User: The target is the Nudix hydrolase domain of mouse m7GpppN-mRNA hydrolase: MGVPTYGAIILDETLENVLLVQGYLAKSGWGFPKGKVNKEEAPHDCAAREVFEETGFDIKDYICKDDYIELRINDQLARLYIIPGVPKDTKFNPKTRREIRNIEWFSIEKLPCHRNDMTPKSKLGLAPNKFF

The starting antibody Fv is: VH: QVQLVQSGAEVKKPGASVKVSCKAFGYTFTSYFIHWVRQAPGQGLEWVGWIHPKSGFTRYAQKFQGRVTMTRDTSISTAYMELSRLRSDDTAVYYCARPYGRDWQALDSWGQGTMVTVSS VL: DIQMTQSPSSVSASVGDRVTIACQASQYISNRLNWYQQRPGKAPQLLIYAADKLYSGVPSRFSGSGSGTDFTLTINSLQPEDFATYYCQQFYFNRLTFGGGTKLEIK

Computed backbone of the complex, before any changes:
């Protein structure tokens, strides 16, 4: 089992759009902001740290610890906390500019929906292996 | 056109639970948030929480976290608010309300209100 | 939760007067601020959304202003139907908060 990753599904005020980040080179695809947990780091602290590093947006005060989707991607756990209602005009500035090329809002309807039966209670219908 | 019709008044004892319903008419129920707002006699407005009927996502005011549950049944266009472990200061009129837009939480459509009285 | 402080808590005025009501947020909320009117025994009615935009059907004597943390509702040339309680409400991010209300009474 690989090292768990933690991050967030940031939703706008309509709940129809999600925030994705795009890396460089081999990571030039779009995905949710997330990263590997450090030793002795709590899951929600890891999510806040990684989201802040990759977007400049601090979700610490908005995390509901029980409100997340868990996904398994190539035998690695990814947990994404649901952060709804973030204004579309929020300014995002990655702290790791050499790792993050772009940050954009995407319509949920445009995201692949291959594995709805793996998504808890029809919340988003996301296809995680397309984005991670 | 938009209409929200709520269930009738309730009288409860301390420690009980109450479940108020809100049936929506005249619009696509799954496209708009439903908010719950209460008003104790002679007092101001207090937001309880919202549910988005499409996803079932909810957020509650911190004061109600752990005591309130909001649900919906999309087949009958109805939202529900259940408040548990009732106490006398939960006595209030409970409104459901819908925002004017899908992204702007400005509440322009209100139910008629449901009086919940908590007394020994 | 973001606190909304409304002032004054009550005001007495005469028909034809100009009245201003203030609302202050405990943190930055951009323009995510709405105003409501509530008459006795009735559900609230939306007056102003996005801090300064007049809701459909609301008379032009109502206006809103402000951004960030400090907001004002102004009623020019009060009419008899304007004697009611007024509330501000923020919706920055995913939770809402109402102000404590301002009761506008006839002098």
């Amino acid at each position: 089992m690989g090292v768990p990753t933690y991050g967030a599904i940031i939703l706008d005020e309509t709940l129809e759009n999600v925030l994705l980040v795009q890396g460089y080179l081999a990571k030039s695809g779009w995905g949710f902001p997330k990263g590997k947990v450090n030793k002795e780091e709590a899951p929600h602290d890891c999510a806040a740290r990684e989201v802040f590093e990759e977007t400049g947006f601090d979700i610490k005060d908005y995390i509901c610890k029980d409100d997340y989707i868990e996904l398994r991607i190539n035998d690695q756990l990814a947990r994404l906390y649901i952060i709804p209602g973030v204004p579309k005009d929020t300014k995002f500035n990655p702290k790791t500019r050499r790792e993050i090329r772009n940050i954009e809002w995407f319509s949920i309807e445009k995201l692949p929906c291959h594995r709805n039966d793996m998504t808890p209670k029809s919340k988003l219908g996301l296809a995680p292996n397309k984005f991670f | 056109q938009v209409q929200l019709v709520q269930s009738g008044a309730e009288v409860k004892k301390p420690g009980a639970s109450v479940k108020v319903s809100c049936k929506a008419f005249g619009y696509t129920f799954t496209s708009y948030f439903i908010h719950w707002v209460r008003q104790a006699p002679g007092q101001g407005l207090e937001w309880v929480g919202w549910i988005h009927p499409k996803s079932g996502f909810t957020r509650y005011a911190q004061k109600f976290q752990g005591r309130v549950t909001m649900t919906r049944d999309t087949s009958i266009s109805t939202a529900y608010m259940e408040l548990s472990r009732l106490r006398s200061d939960d006595t209030a009129v409970y409104y459901c309300a819908r925002p004017y837009g899908r992204d702007w939480q400005a509440l322009d459509s209100w139910g008629q209100g449901t009086m919940v009285t908590v007394s020994s | 939760d973001i606190q909304m402080t409304q002032s004054p808590s009550s005001v007495s005025a005469s028909v034809g007067d100009r009245v201003t009501i203030a609302c202050q947020a405990s943190q930055y909320i951009s323009n995510r601020l709405n105003w409501y009117q509530q008459r006795p025994g009735k559900a609230p009615q939306l007056l102003i959304y996005a801090a300064d935009k007049l809701y459909s059907g609301v008379p032009s004597r109502f206006s809103g202003s402000g951004s960030g943390t400090d907001f004002t509702l102004t009623i020019n040339s009060l009419q008899p139907e304007d004697f009611a309680t007024y509330y501000c409400q923020q919706f920055y991010f995913n939770r809402l908060t109402f102000g404590g209300g301002t009761k506008l009474e006839i002098k």

Where do they meet?

Advisor: Mostly at target loops. With each chain numbered sequentially, heavy-chain Phe33, Trp50 and His52 surround target Leu15, while light-chain Phe93 lies against target Phe57, Tyr62, Val86 and Pro87. Antibody arginines pair with target Glu13, Glu16, Asp67 and Asp89. All structures and binding changes here are computed, with no confirmation by measurement.

User: Should heavy-chain Asp103→Leu go into affinity maturation?

Advisor: No; it is predicted to undermine binding severely relative to the starting design, our reference. Asp103 in CDR-H3 rests against target Glu13 and Thr14. Leucine gives no reliable pose, so a hydrophobic mismatch with this polar patch is only an inference.

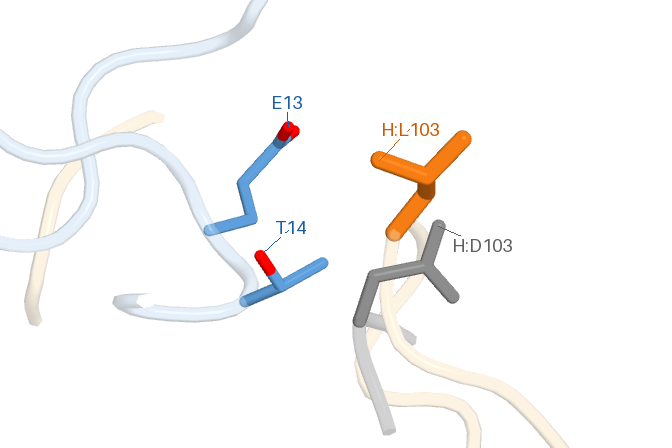
Heavy-chain Asp103→Leu beside target Glu13 and Thr14, with the old side chain gray, the new one orange and target residues blue. Only one of the repeated predictions is pictured each time, with dashes for its possible hydrogen bonds; the description keeps to bonds found in a majority of the models.

User: Is heavy-chain Phe33→Leu likely to hurt the interaction?

Advisor: Yes, the predicted damage is large. This CDR-H1 ring contacts target Leu15, and the variant cannot be placed confidently. Leucine keeps the hydrophobicity but may lack the necessary broad, flat surface.

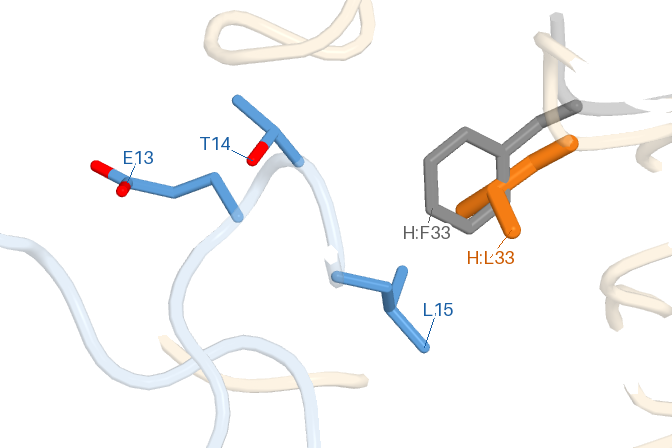
Heavy-chain Phe33→Leu with target Glu13, Thr14 and Leu15.

User: How would heavy-chain Phe33→Asp change engagement?

Advisor: It greatly weakens predicted engagement. No dependable pose emerges, plausibly because a charge replaces the ring covering target Leu15. Together, the two substitutions suggest that both shape and nonpolar character matter.

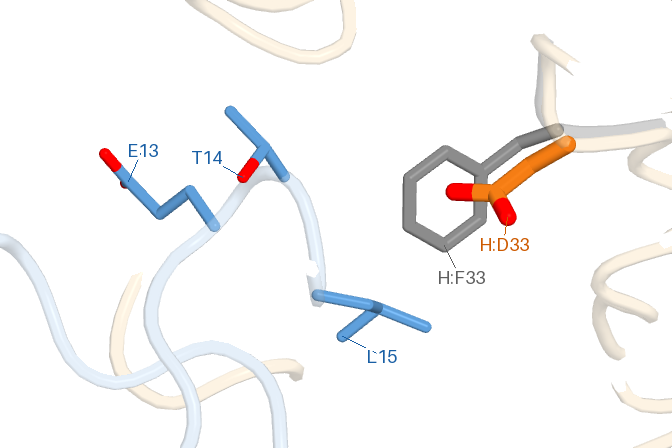
Heavy-chain Phe33→Asp overlaid on the reference pose, with target Glu13, Thr14 and Leu15.

User: Is light-chain Arg32→Lys a downgrade?

Advisor: No, it is computed to be a lateral move. Arg32 in CDR-L1 forms salt bridges with target Glu13 and Asp89, whereas lysine only grazes Glu13. Those bridges apparently contribute little.

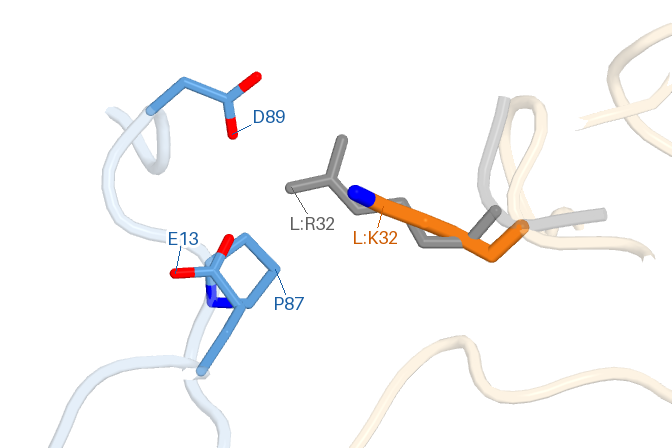
Light-chain Arg32→Lys with target Glu13, Pro87 and Asp89.

User: How does light-chain Arg32→Leu rank against the reference?

Advisor: About level in predicted binding. Both bridges disappear, and leucine makes no lasting target contact. Meanwhile, light-chain Asn94 moves its hydrogen bond from the backbone of target Pro84 to that of Glu13, which may compensate.

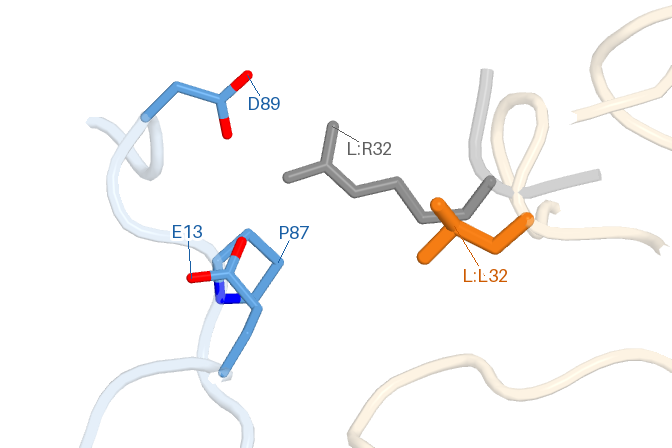
Light-chain Arg32→Leu with target Glu13, Pro87 and Asp89.

User: Is heavy-chain Asp103→Phe beneficial, detrimental or neutral?

Advisor: Strongly detrimental, by prediction. Phenylalanine still touches target Glu13 and Thr14, but the pose shifts and light-chain Arg32 loses its bridge to target Asp89. Since that bridge seems dispensable, a bulky nonpolar ring fitting poorly is the likelier cause.

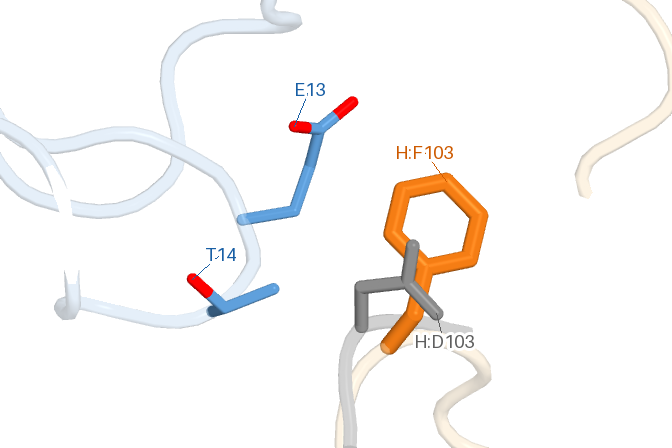
Heavy-chain Asp103→Phe with target Glu13 and Thr14.

User: Does heavy-chain Phe57→Asp belong in affinity maturation?

Advisor: No; modelled binding falls sharply. This CDR-H2 ring lies against target Leu11, Ile82, Lys123 and Leu124. Aspartate yields no trustworthy pose, perhaps because these largely nonpolar surroundings cannot replace the water around its charge.

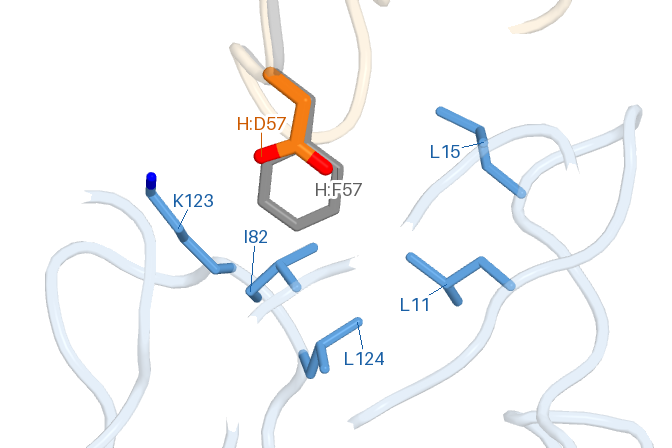
Heavy-chain Phe57→Asp overlaid on the reference pose, with target Leu11, Leu15, Ile82, Lys123 and Leu124.

User: Would heavy-chain Phe57→Gln hurt the interaction?

Advisor: Yes, it is expected to hurt badly. With glutamine replacing the ring against target Leu11 and Ile82, placement is again uncertain. Glutamine is uncharged, so lost hydrophobic packing could explain both trials.

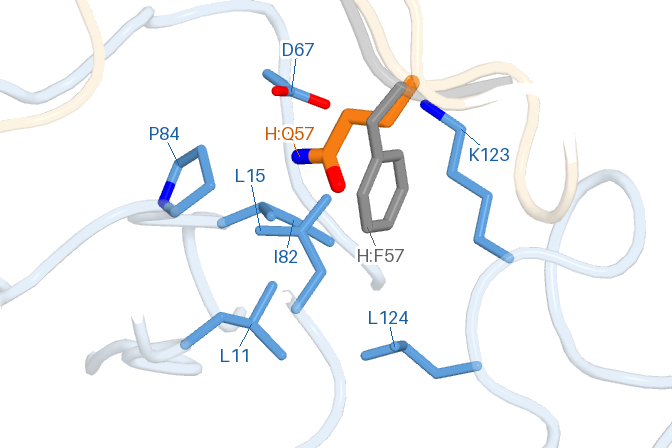
Heavy-chain Phe57→Gln overlaid on the reference pose, with target residues including Leu11, Ile82 and Leu124.

User: What does light-chain Tyr92→Gln do to engagement?

Advisor: It strengthens predicted engagement, and this variant becomes the reference. Tyr92 in CDR-L3 rests on target Pro87, which glutamine only brushes. Light-chain Arg32 now contacts that proline, and light-chain Asn94 switches its hydrogen bond from the target's Pro84 backbone to the Glu13 backbone.

Removing the ring may let the loops settle better, despite bringing heavy-chain Asp103 near the like charge of target Glu13. The same hydrogen-bond switch accompanies the neutral light-chain Arg32→Leu, so it is unlikely to explain the gain alone.

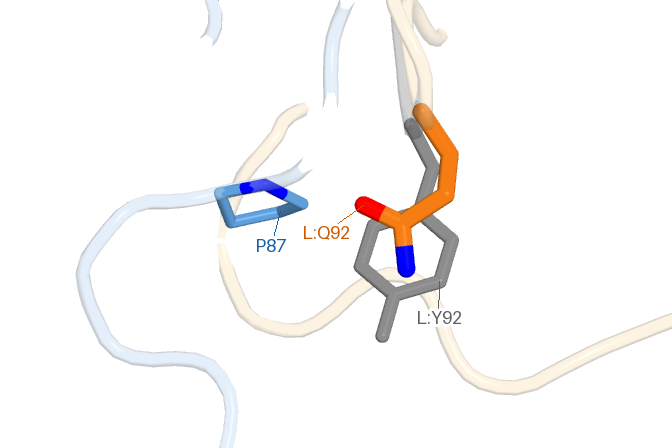
Light-chain Tyr92→Gln with target Pro87.

User: Should heavy-chain Asp103→Glu count as a downgrade from this reference?

Advisor: No, predicted binding is essentially the same, and aspartate stays. Glutamate retains the contacts with target Glu13 and Thr14. Elsewhere, heavy-chain Phe57 picks up target Leu11, and light-chain Arg32 loses target Asp89. Compared with leucine and phenylalanine, this suggests that the position wants a polar, perhaps acidic, side chain.

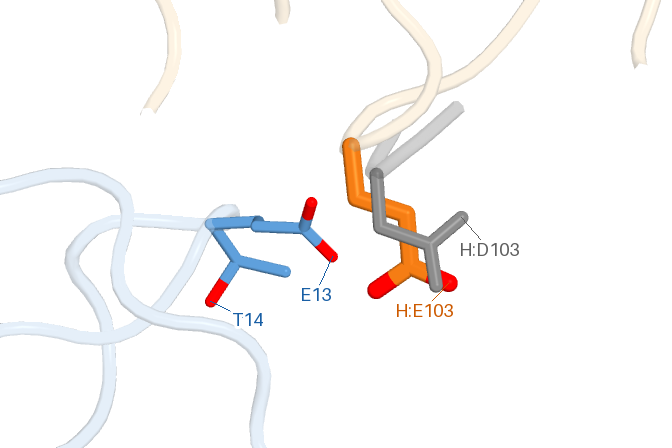
Heavy-chain Asp103→Glu with target Glu13 and Thr14.

User: Where does heavy-chain Phe57→Ile rank?

Advisor: Above the reference in predicted binding, so it joins light-chain Gln92 in a new reference. Just before this mutation, the ring contacts target Ile82 and Pro84. Isoleucine instead meets target Leu15, while light-chain Arg32 loses its bridge to target Asp89. Unlike aspartate or glutamine, a branched hydrophobic side chain may help complete the cluster around Leu15.

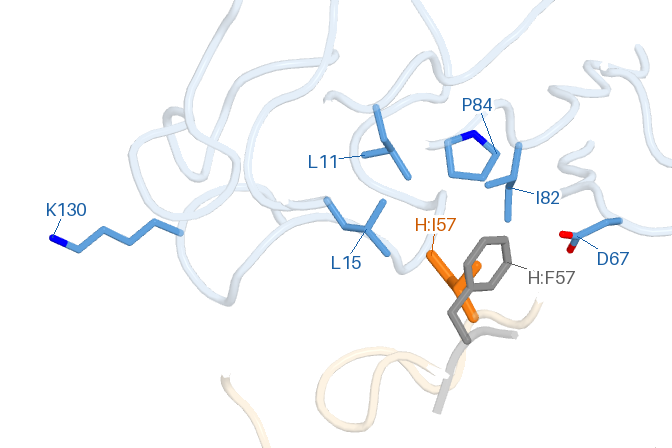
Heavy-chain Phe57→Ile with target residues including Leu15, Ile82 and Pro84.

User: Which label fits heavy-chain Asp108→Ala: beneficial, detrimental or neutral?

Advisor: Neutral, by prediction, and it is not kept. Neither side chain at this CDR-H3 position consistently reaches the target. Light-chain Asn94 gains packing against target Glu13 without evident benefit.

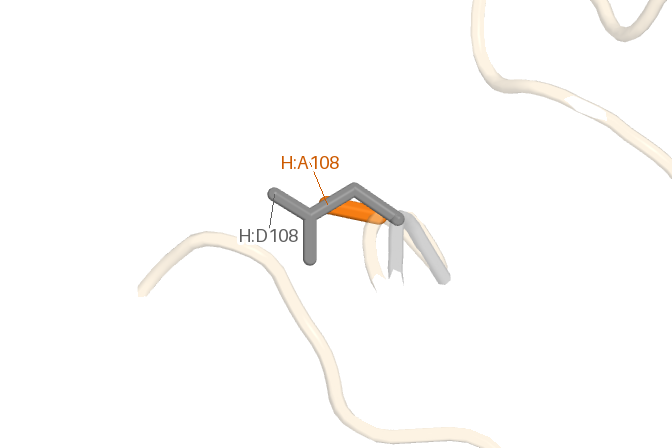
Heavy-chain Asp108→Ala, with no target residue close enough to draw.

User: Is heavy-chain Gly101→Thr worth including in affinity maturation?

Advisor: It is optional; computed binding seems unaffected, and the reference stands. Neither residue holds a target contact from this part of CDR-H3. Light-chain Arg32 regains its bridge to target Asp89, again suggesting that this pairing matters little.

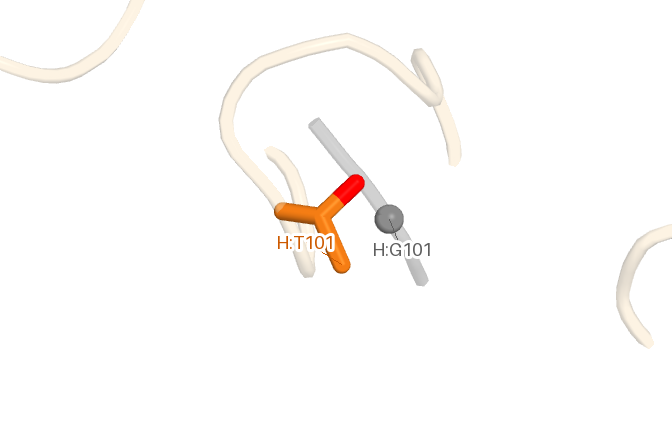
Heavy-chain Gly101→Thr, with no target residue near enough to show.

User: Is light-chain Arg32→Tyr likely to harm the interaction?

Advisor: Yes, predicted binding is weaker, so arginine stays. Tyrosine preserves contact with target Pro87 but replaces the salt bridge to target Glu13 with a hydrogen bond. Charge loss alone is a doubtful explanation, because leucine is tolerated in the starting design. The ring may fit poorly, or the bridge may matter more in this reference; the contacts do not settle it.

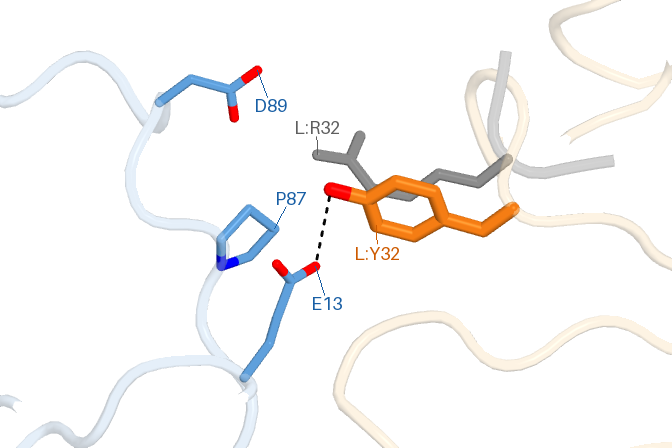
Light-chain Arg32→Tyr with target Glu13, Pro87 and Asp89.

User: Which design is best overall?

Advisor: The one carrying light-chain Tyr92→Gln and heavy-chain Phe57→Ile, predicted to bind far better than the start: VH: QVQLVQSGAEVKKPGASVKVSCKAFGYTFTSYFIHWVRQAPGQGLEWVGWIHPKSGITRYAQKFQGRVTMTRDTSISTAYMELSRLRSDDTAVYYCARPYGRDWQALDSWGQGTMVTVSS VL: DIQMTQSPSSVSASVGDRVTIACQASQYISNRLNWYQQRPGKAPQLLIYAADKLYSGVPSRFSGSGSGTDFTLTINSLQPEDFATYYCQQFQFNRLTFGGGTKLEIK

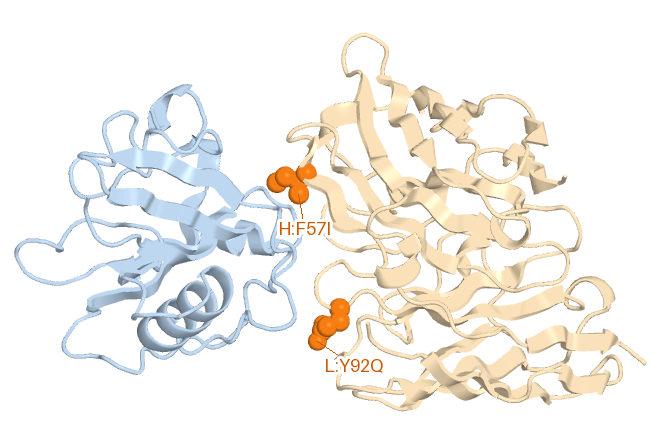
The final complex, with the target pale blue, the antibody pale orange and the mutated side chains as orange spheres.

User: What does this target want from a binder?

Advisor: The predictions favor enclosing target Leu15 with heavy-chain Phe33, Trp50, His52 and Ile57, with a ring at 33 and a branched hydrophobic residue at 57. They also favor aspartate or glutamate at heavy-chain 103, and glutamine over tyrosine at light-chain 92.

Other modelled contacts remain untested by mutation. Light-chain Phe93 covers the patch around target Tyr62 and Val86, and light-chain Asn94 bonds to the target's Glu13 backbone. Heavy-chain Lys54, Arg59 and Arg102 pair with target Glu109, Asp67 and Glu16, respectively.

On the heavy chain, the predictions argue against leucine or aspartate at 33, polar residues at 57 and large hydrophobic ones at 103. Light-chain 32 accepts lysine or leucine in the starting design, but tyrosine is disfavored in the final one.